Student: The target is a MarR-type helix-turn-helix protein from Actinomycetaceae. Its site is mostly helical, with contributions from a loop and the C-terminal tail.

Target sequence: MIQQDEASRYTTPDSSDKHDPSDAEGTRMCAWRIFFEASARLQGILENRLKRQFGLTLSDYNVLLALWESPHHALRMGELAQRVIFSPSRLTYITTHLERDGWIEKTSVKEDRRSSCACLTSQGEEVVKKANALHQGMIREYLLEGFNEEEICDIVRIVQGFGDKLSKIRA

Starting minibinder, 65 residues: GLEEALREAIASLKRAYRALEAAKDELRRRGGPGAPERIKELSAIQDHVVFLWSRLKYILKVVTQ

This is the structural model for those sequences.
Amino acid sequence: MIQQDEASRYTTPDSSDKHDPSDAEGTRMCAWRIFFEASARLQGILENRLKRQFGLTLSDYNVLLALWESPHHALRMGELAQRVIFSPSRLTYITTHLERDGWIEKTSVKEDRRSSCACLTSQGEEVVKKANALHQGMIREYLLEGFNEEEICDIVRIVQGFGDKLSKIRA
Amino acid sequence: GLEEALREAIASLKRAYRALEAAKDELRRRGGPGAPERIKELSAIQDHVVFLWSRLKYILKVVTQ
Repeated sequence: MIQQDEASRYTTPDSSDKHDPSDAEGTRMCAWRIFFEASARLQGILENRLKRQFGLTLSDYNVLLALWESPHHALRMGELAQRVIFSPSRLTYITTHLERDGWIEKTSVKEDRRSSCACLTSQGEEVVKKANALHQGMIREYLLEGFNEEEICDIVRIVQGFGDKLSKIRA
Repeated sequence: GLEEALREAIASLKRAYRALEAAKDELRRRGGPGAPERIKELSAIQDHVVFLWSRLKYILKVVTQ
């Protein structure tokens, strides 16, 4: 299916004066579908562009960005873990991959051999600068244009509620 | 305000990420019919959580400069 129906996704569902619980449940399911599908589409666009232009996953990009935003483009692994969403084990996997690809270098801390630092290489710094510029351009084009501050705050509250529900998920 | 709401939502998404990871780890340990499909489903949700977290972090950076 190659249907691109962006306009129909932004069409407001027909609001009705009916107080039928099945109508309210249907409206909630429709609204949820619209939000999730739009959000997932944007995720796909970003991930595709990062991969195609830079060979980076979204996870790669966020780790590199945290390093680039830090003093000297380097962080101890514990500090890096505080700045990103990933678990320590997932972060170790990501940074091992990034080192293999030449984007970062990991070194042990001389005073504490159980800790290590991750530092951007010259190539890592170059790629994250370019990826960040692409990311900012997409944000302006797809997210910031057309929404006022109140609407942004509403989106943030919805996202928080989503996170709260998922924080209780079980196997 | 907006900054506080952003910080709360970012923290909420981090908790969600960790809960999803724990659920996937438990499924890997238990195994059983349907575990691979469930892990795939949870992974897709987890990737989406990372995307949302990334967006909110950017907005927070802009708001706090």

Tutor: Every structure and outcome we discuss is computed, and none is measured. The binder's first helix lies along the target's last helix and also reaches the loop from V84 to S87. Its second helix meets a largely hydrophobic surface that includes target F36, L42, L58 and I139.

Student: Taking the start as our working design, is the binder variant R18L/L27V a gain, a loss or neutral for binding?

Tutor: Neutral, by prediction, so we leave it. L18 still rests against target S87 but loses arginine's hydrogen bond to the F86 backbone. V27 keeps leucine's contact with target A171. That hydrogen bond seems dispensable.

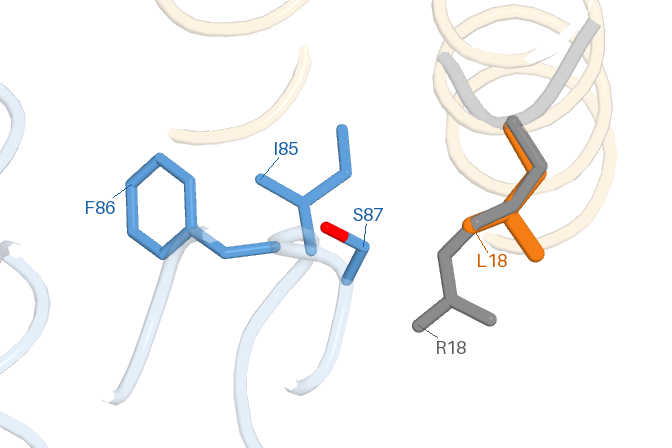
R18L beside target I85, F86 and S87, with the old side chain gray, the new one orange and target residues blue. Dashes in these pictures mark polar contacts in a single prediction; the text follows the consensus of the predictions, so the two can differ.

Student: Is S12W/E21Q worse at binding than the working design?

Tutor: Yes, it is predicted to be far worse, with no reliable placement on the target. Binder S12 nestles against target Q160 and G163 and hydrogen-bonds to D164, whereas E21 only grazes target S87. Tryptophan probably cannot fit serine's space, though the two mutations aren't separated.

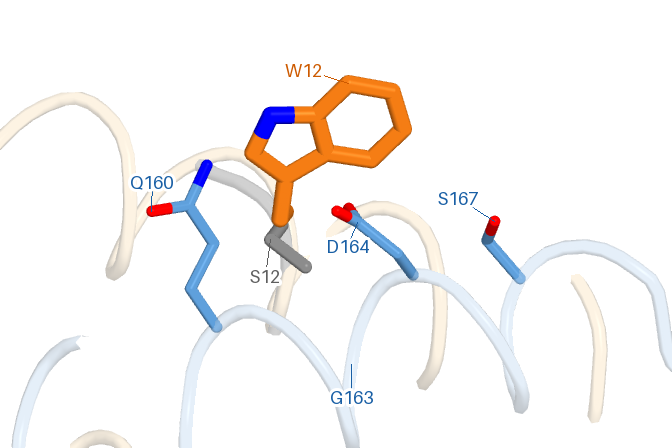
S12W overlaid on the earlier pose, near target Q160, G163 and D164.

Student: Is L20I/L27I likely to make the binder stickier?

Tutor: No, predicted binding is about unchanged. Isoleucine at 20 largely loses leucine's contact with target I169, I27 still meets target A171, and binder R38 loses its bond to the target's R170 backbone. The tail appears to tolerate looser packing.

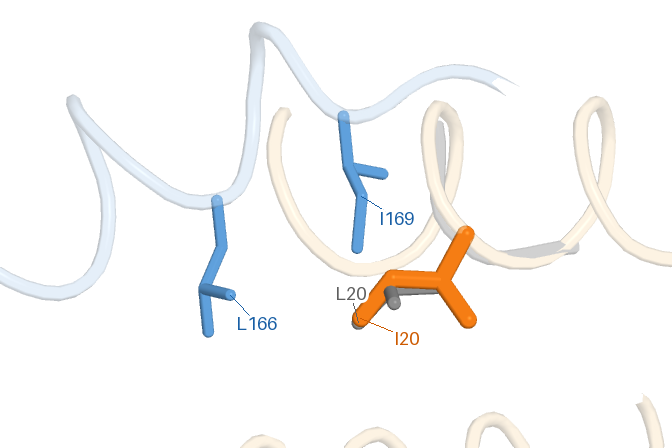
L20I beside target L166 and I169.

Student: Compared with the working design, does D47S improve binding?

Tutor: Yes, modelled binding improves, and D47S is carried forward. Aspartate on the second helix hardly reaches target Q43, while serine hydrogen-bonds to it. Binder Y58 also gains contact with target H135. Removing a negative charge near target E47 may help too.

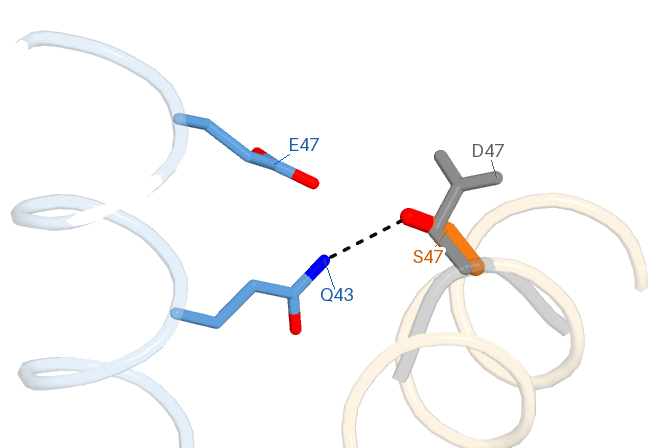
D47S beside target Q43 and E47.

Student: Does L13F/A19S compromise recognition of the target?

Tutor: Yes, predicted recognition suffers greatly. Binder L13 touches target V159, and phenylalanine adds F162 and G163. S19 adds a hydrogen bond to the backbone of target S167. However, binder S12 and A16 both lose contact with G163. The ring may wedge the helices apart, although A19S could share the blame.

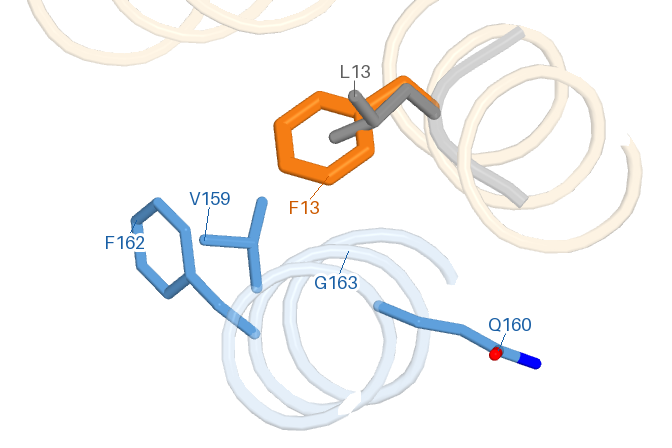
L13F among target V159, F162 and G163.

Student: Would you call G1S/A5L a gain, a loss or neutral?

Tutor: A predicted gain, and both mutations join the working design. Binder A5 only brushes the target's last helix, whereas leucine settles against C153 and R157 there. Position 1 makes no lasting contact either way, so leucine's longer nonpolar reach is a plausible, though unisolated, explanation.

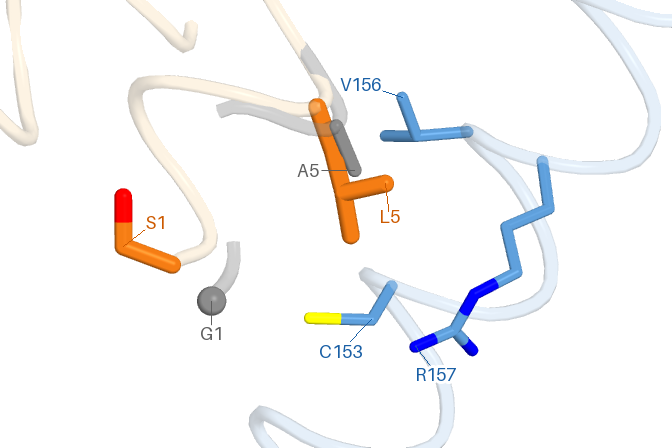
A5L and G1S, with target C153, V156 and R157.

Student: Does L6M/E8T bind less well than the working design?

Tutor: Yes, far less well by prediction, and no dependable complex emerges. Binder L6 sits against target V156, while E8 scarcely meets target Q160. Flexible methionine may pack less neatly, or threonine may weaken the helix, but the contacts cannot settle it.

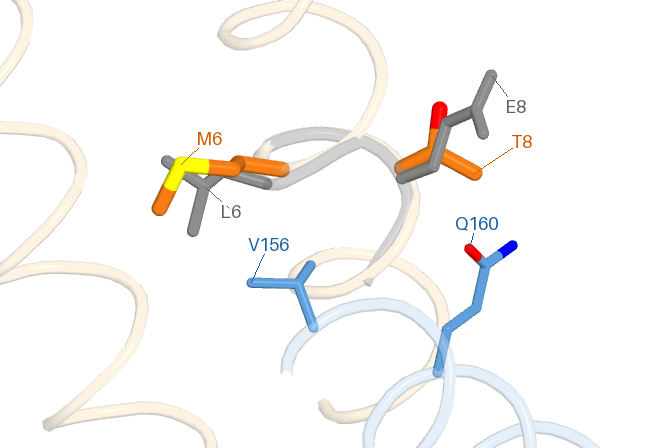
E8T and L6M overlaid on the earlier pose, near target V156 and Q160.

Student: Should A16V/Y17N make the binder stickier?

Tutor: No, it is expected to be much less sticky, and its position becomes uncertain. Binder A16 fits closely against target G163 and L166, and Y17 covers target I85 and F86. Valine may crowd the first spot, while small, polar asparagine may leave the second uncovered.

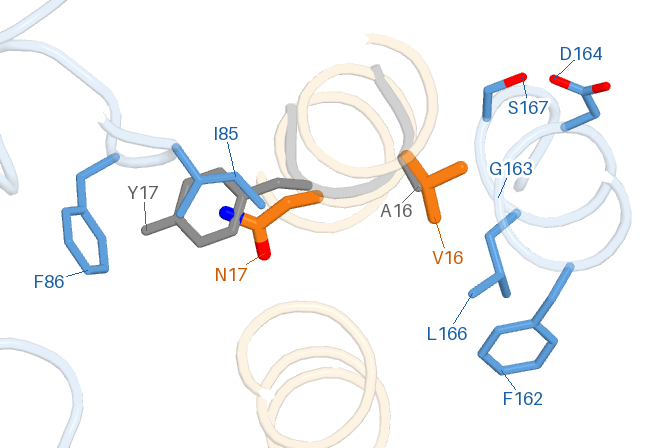
Y17N and A16V overlaid on the earlier pose, near target I85, F86, G163 and L166.

Student: Does F51M/Y58R improve on the working design?

Tutor: No, predicted binding declines sharply, leaving no trustworthy arrangement. Binder F51 lies among target L42, Q43, L46 and L58, and Y58 lies against target Q136 and I139. These surfaces may prefer broad aromatic rings to flexible or charged chains, but either mutation could be responsible.

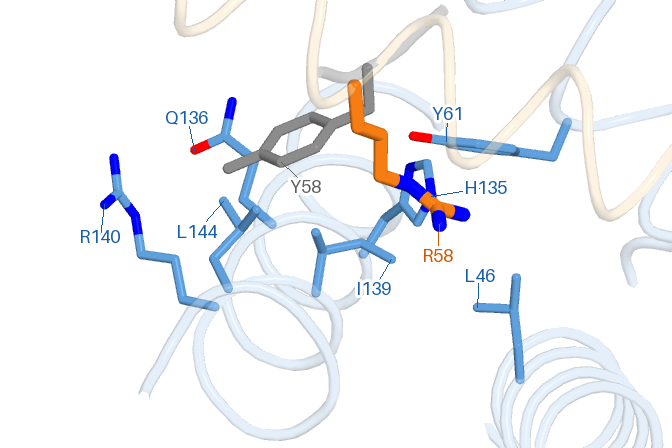
Y58R overlaid on the earlier pose, near target H135, Q136, I139 and R140.

Student: Does L20H compromise recognition?

Tutor: Yes, modelled recognition is worse. Histidine keeps leucine's contact with target I169 and even adds L166. Both are hydrophobic, so burying a polar ring against them probably costs more than the extra contact repays.

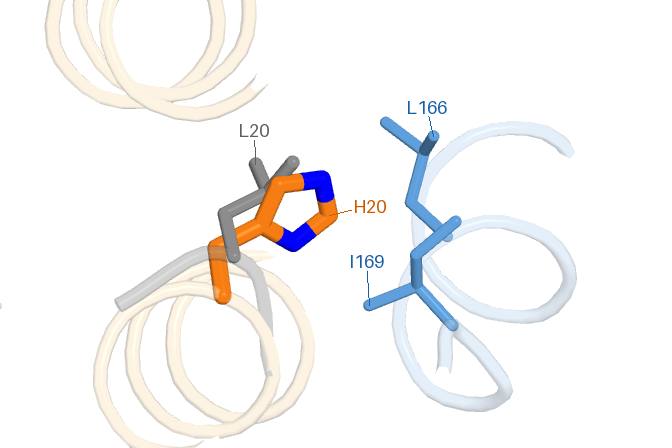
L20H beside target L166 and I169.

Student: Is S47D/R55V a gain, a loss or neutral?

Tutor: A computed gain, so both are kept, undoing D47S. Position 47 gives up its hydrogen bonds to target Q43. V55 loses arginine's bond to target H135 but stays against I139, while binder S54 now bonds to H135 and binder H48 reaches target F162. Since serine at 47 helps on its own, I suspect the benefit comes from a compact, uncharged side chain at 55, though R55V never appears alone.

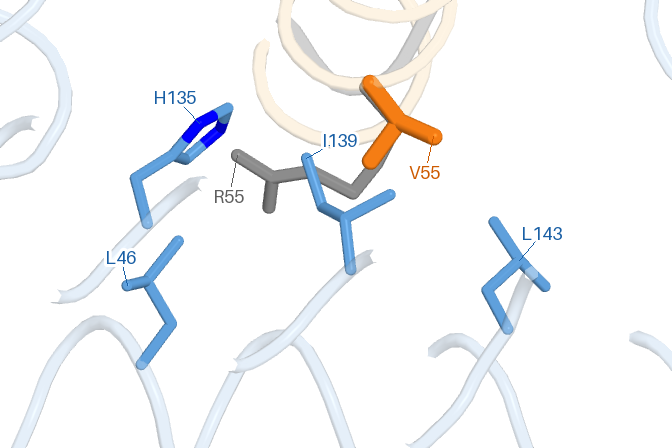
R55V among target L46, H135, I139 and L143.

Student: Is K61H worse at binding than this working design?

Tutor: No, they're predicted to be comparable, and K61 stays. Lysine forms a salt bridge with target E69, whereas histidine finds no stable partner. Water may compete for those charges, leaving the bridge worth little.

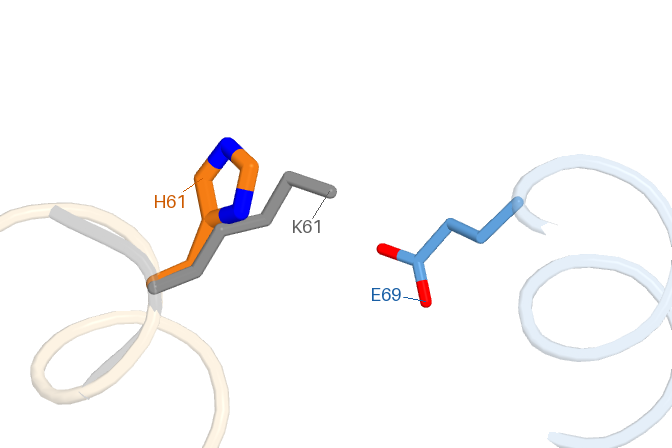
K61H near target E69.

Student: Is L6I/D25E likely to be stickier?

Tutor: No, expected binding is much the same. Isoleucine preserves leucine's hydrophobic contact with target V156, and position 25 remains off the interface. Binder K14 and R18 lose their hydrogen bonds to the target loop's backbone, with no evident net cost.

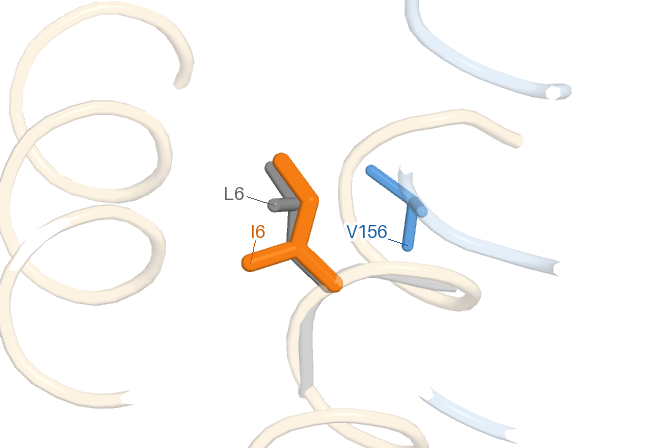
L6I beside target V156.

Student: Does E21R improve binding over the working design?

Tutor: No, predicted binding is on a par. Arginine hydrogen-bonds to target S87, which glutamate merely skims, but binder R18 loses its hold on target F86 and S87. One arginine seems simply to take over from the other.

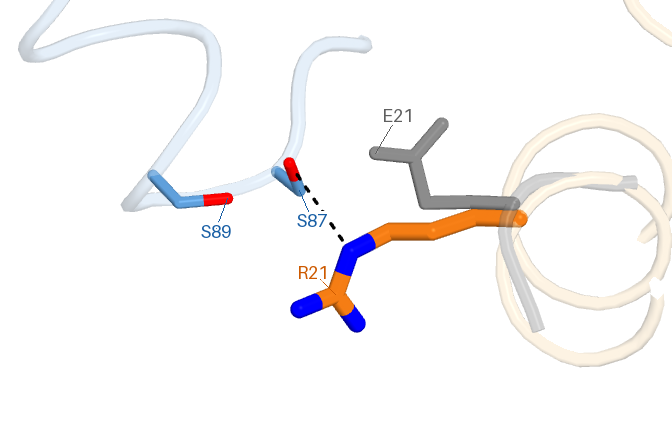
E21R near target S87 and S89.

Student: Does E8H compromise recognition?

Tutor: No, computed recognition is essentially unaffected. Glutamate and histidine both make only glancing contact with target Q160, so the charge here probably matters little.

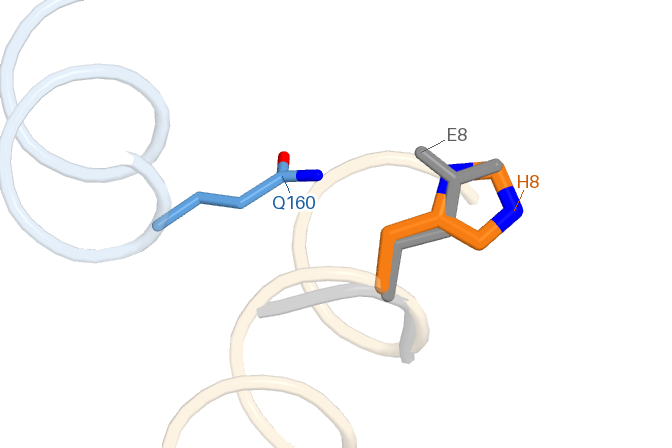
E8H near target Q160.

Student: How would you label R18G/R30K: gain, loss or neutral?

Tutor: Neutral in the predictions. Glycine gives up arginine's contacts with target F86 and S87, and K30 loses a faint touch on target A171. This again suggests that binder R18 contributes little.

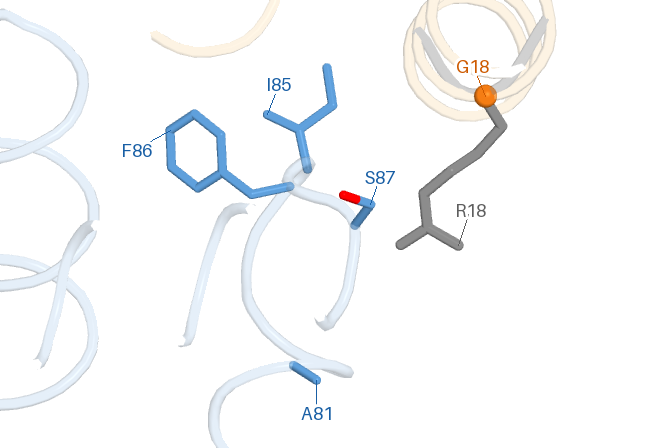
R18G beside target I85, F86 and S87.

Student: Is E8G/S54G worse at binding than the working design?

Tutor: No, modelled binding is comparable, so the working design stands. Position 8 remains marginal beside target Q160, and G54 loses serine's hydrogen bond to target H135. Binder R18 and K57 also lose bonds to the target backbone. The contacts don't explain why these losses cost so little.

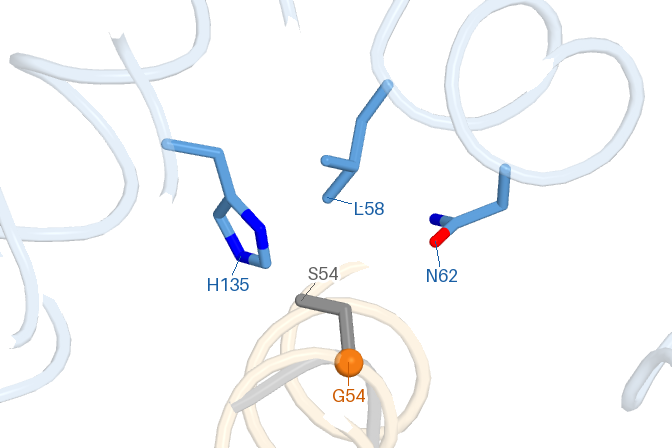
S54G among target L58, N62 and H135.

Student: Which design is best overall?

Tutor: The one carrying G1S/A5L/R55V, with position 47 back at aspartate. It is predicted to bind far better than the start, with a confidently modelled interface.

Final sequence: SLEELLREAIASLKRAYRALEAAKDELRRRGGPGAPERIKELSAIQDHVVFLWSVLKYILKVVTQ

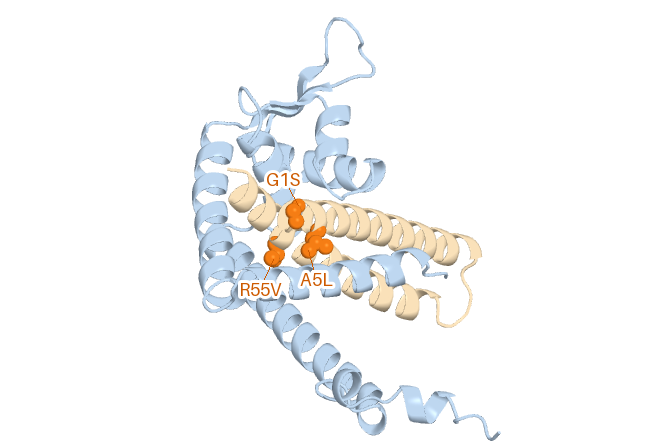
The final complex, with the target pale blue, the binder pale orange and side chains that differ from the start as orange spheres.

Student: So what does this target want from a binder?

Tutor: The predictions favor close hydrophobic packing. On the binder's first helix, that means leucine at 5 against target C153 and R157, leucine or isoleucine at 6 and 20, and leucine at 13. Small residues suit 12 and 16, opposite target G163, while Y17 covers target I85 and F86. On the second helix, they favor aromatic F51 and Y58, with compact V55 against target I139. Most of these preferences are inferred from paired mutations. Binder H48, V50, L52 and W53 also sit in the interface, but alternatives are untested.

Polar contacts from binder positions 18, 21, 54 and 61 appear negotiable, although serine at 47 helps in one background. The predictions argue against adding bulk at 12, 13 or 16, giving up the aromatic contacts, or placing a polar ring at 20, even when a mutation adds contacts of its own.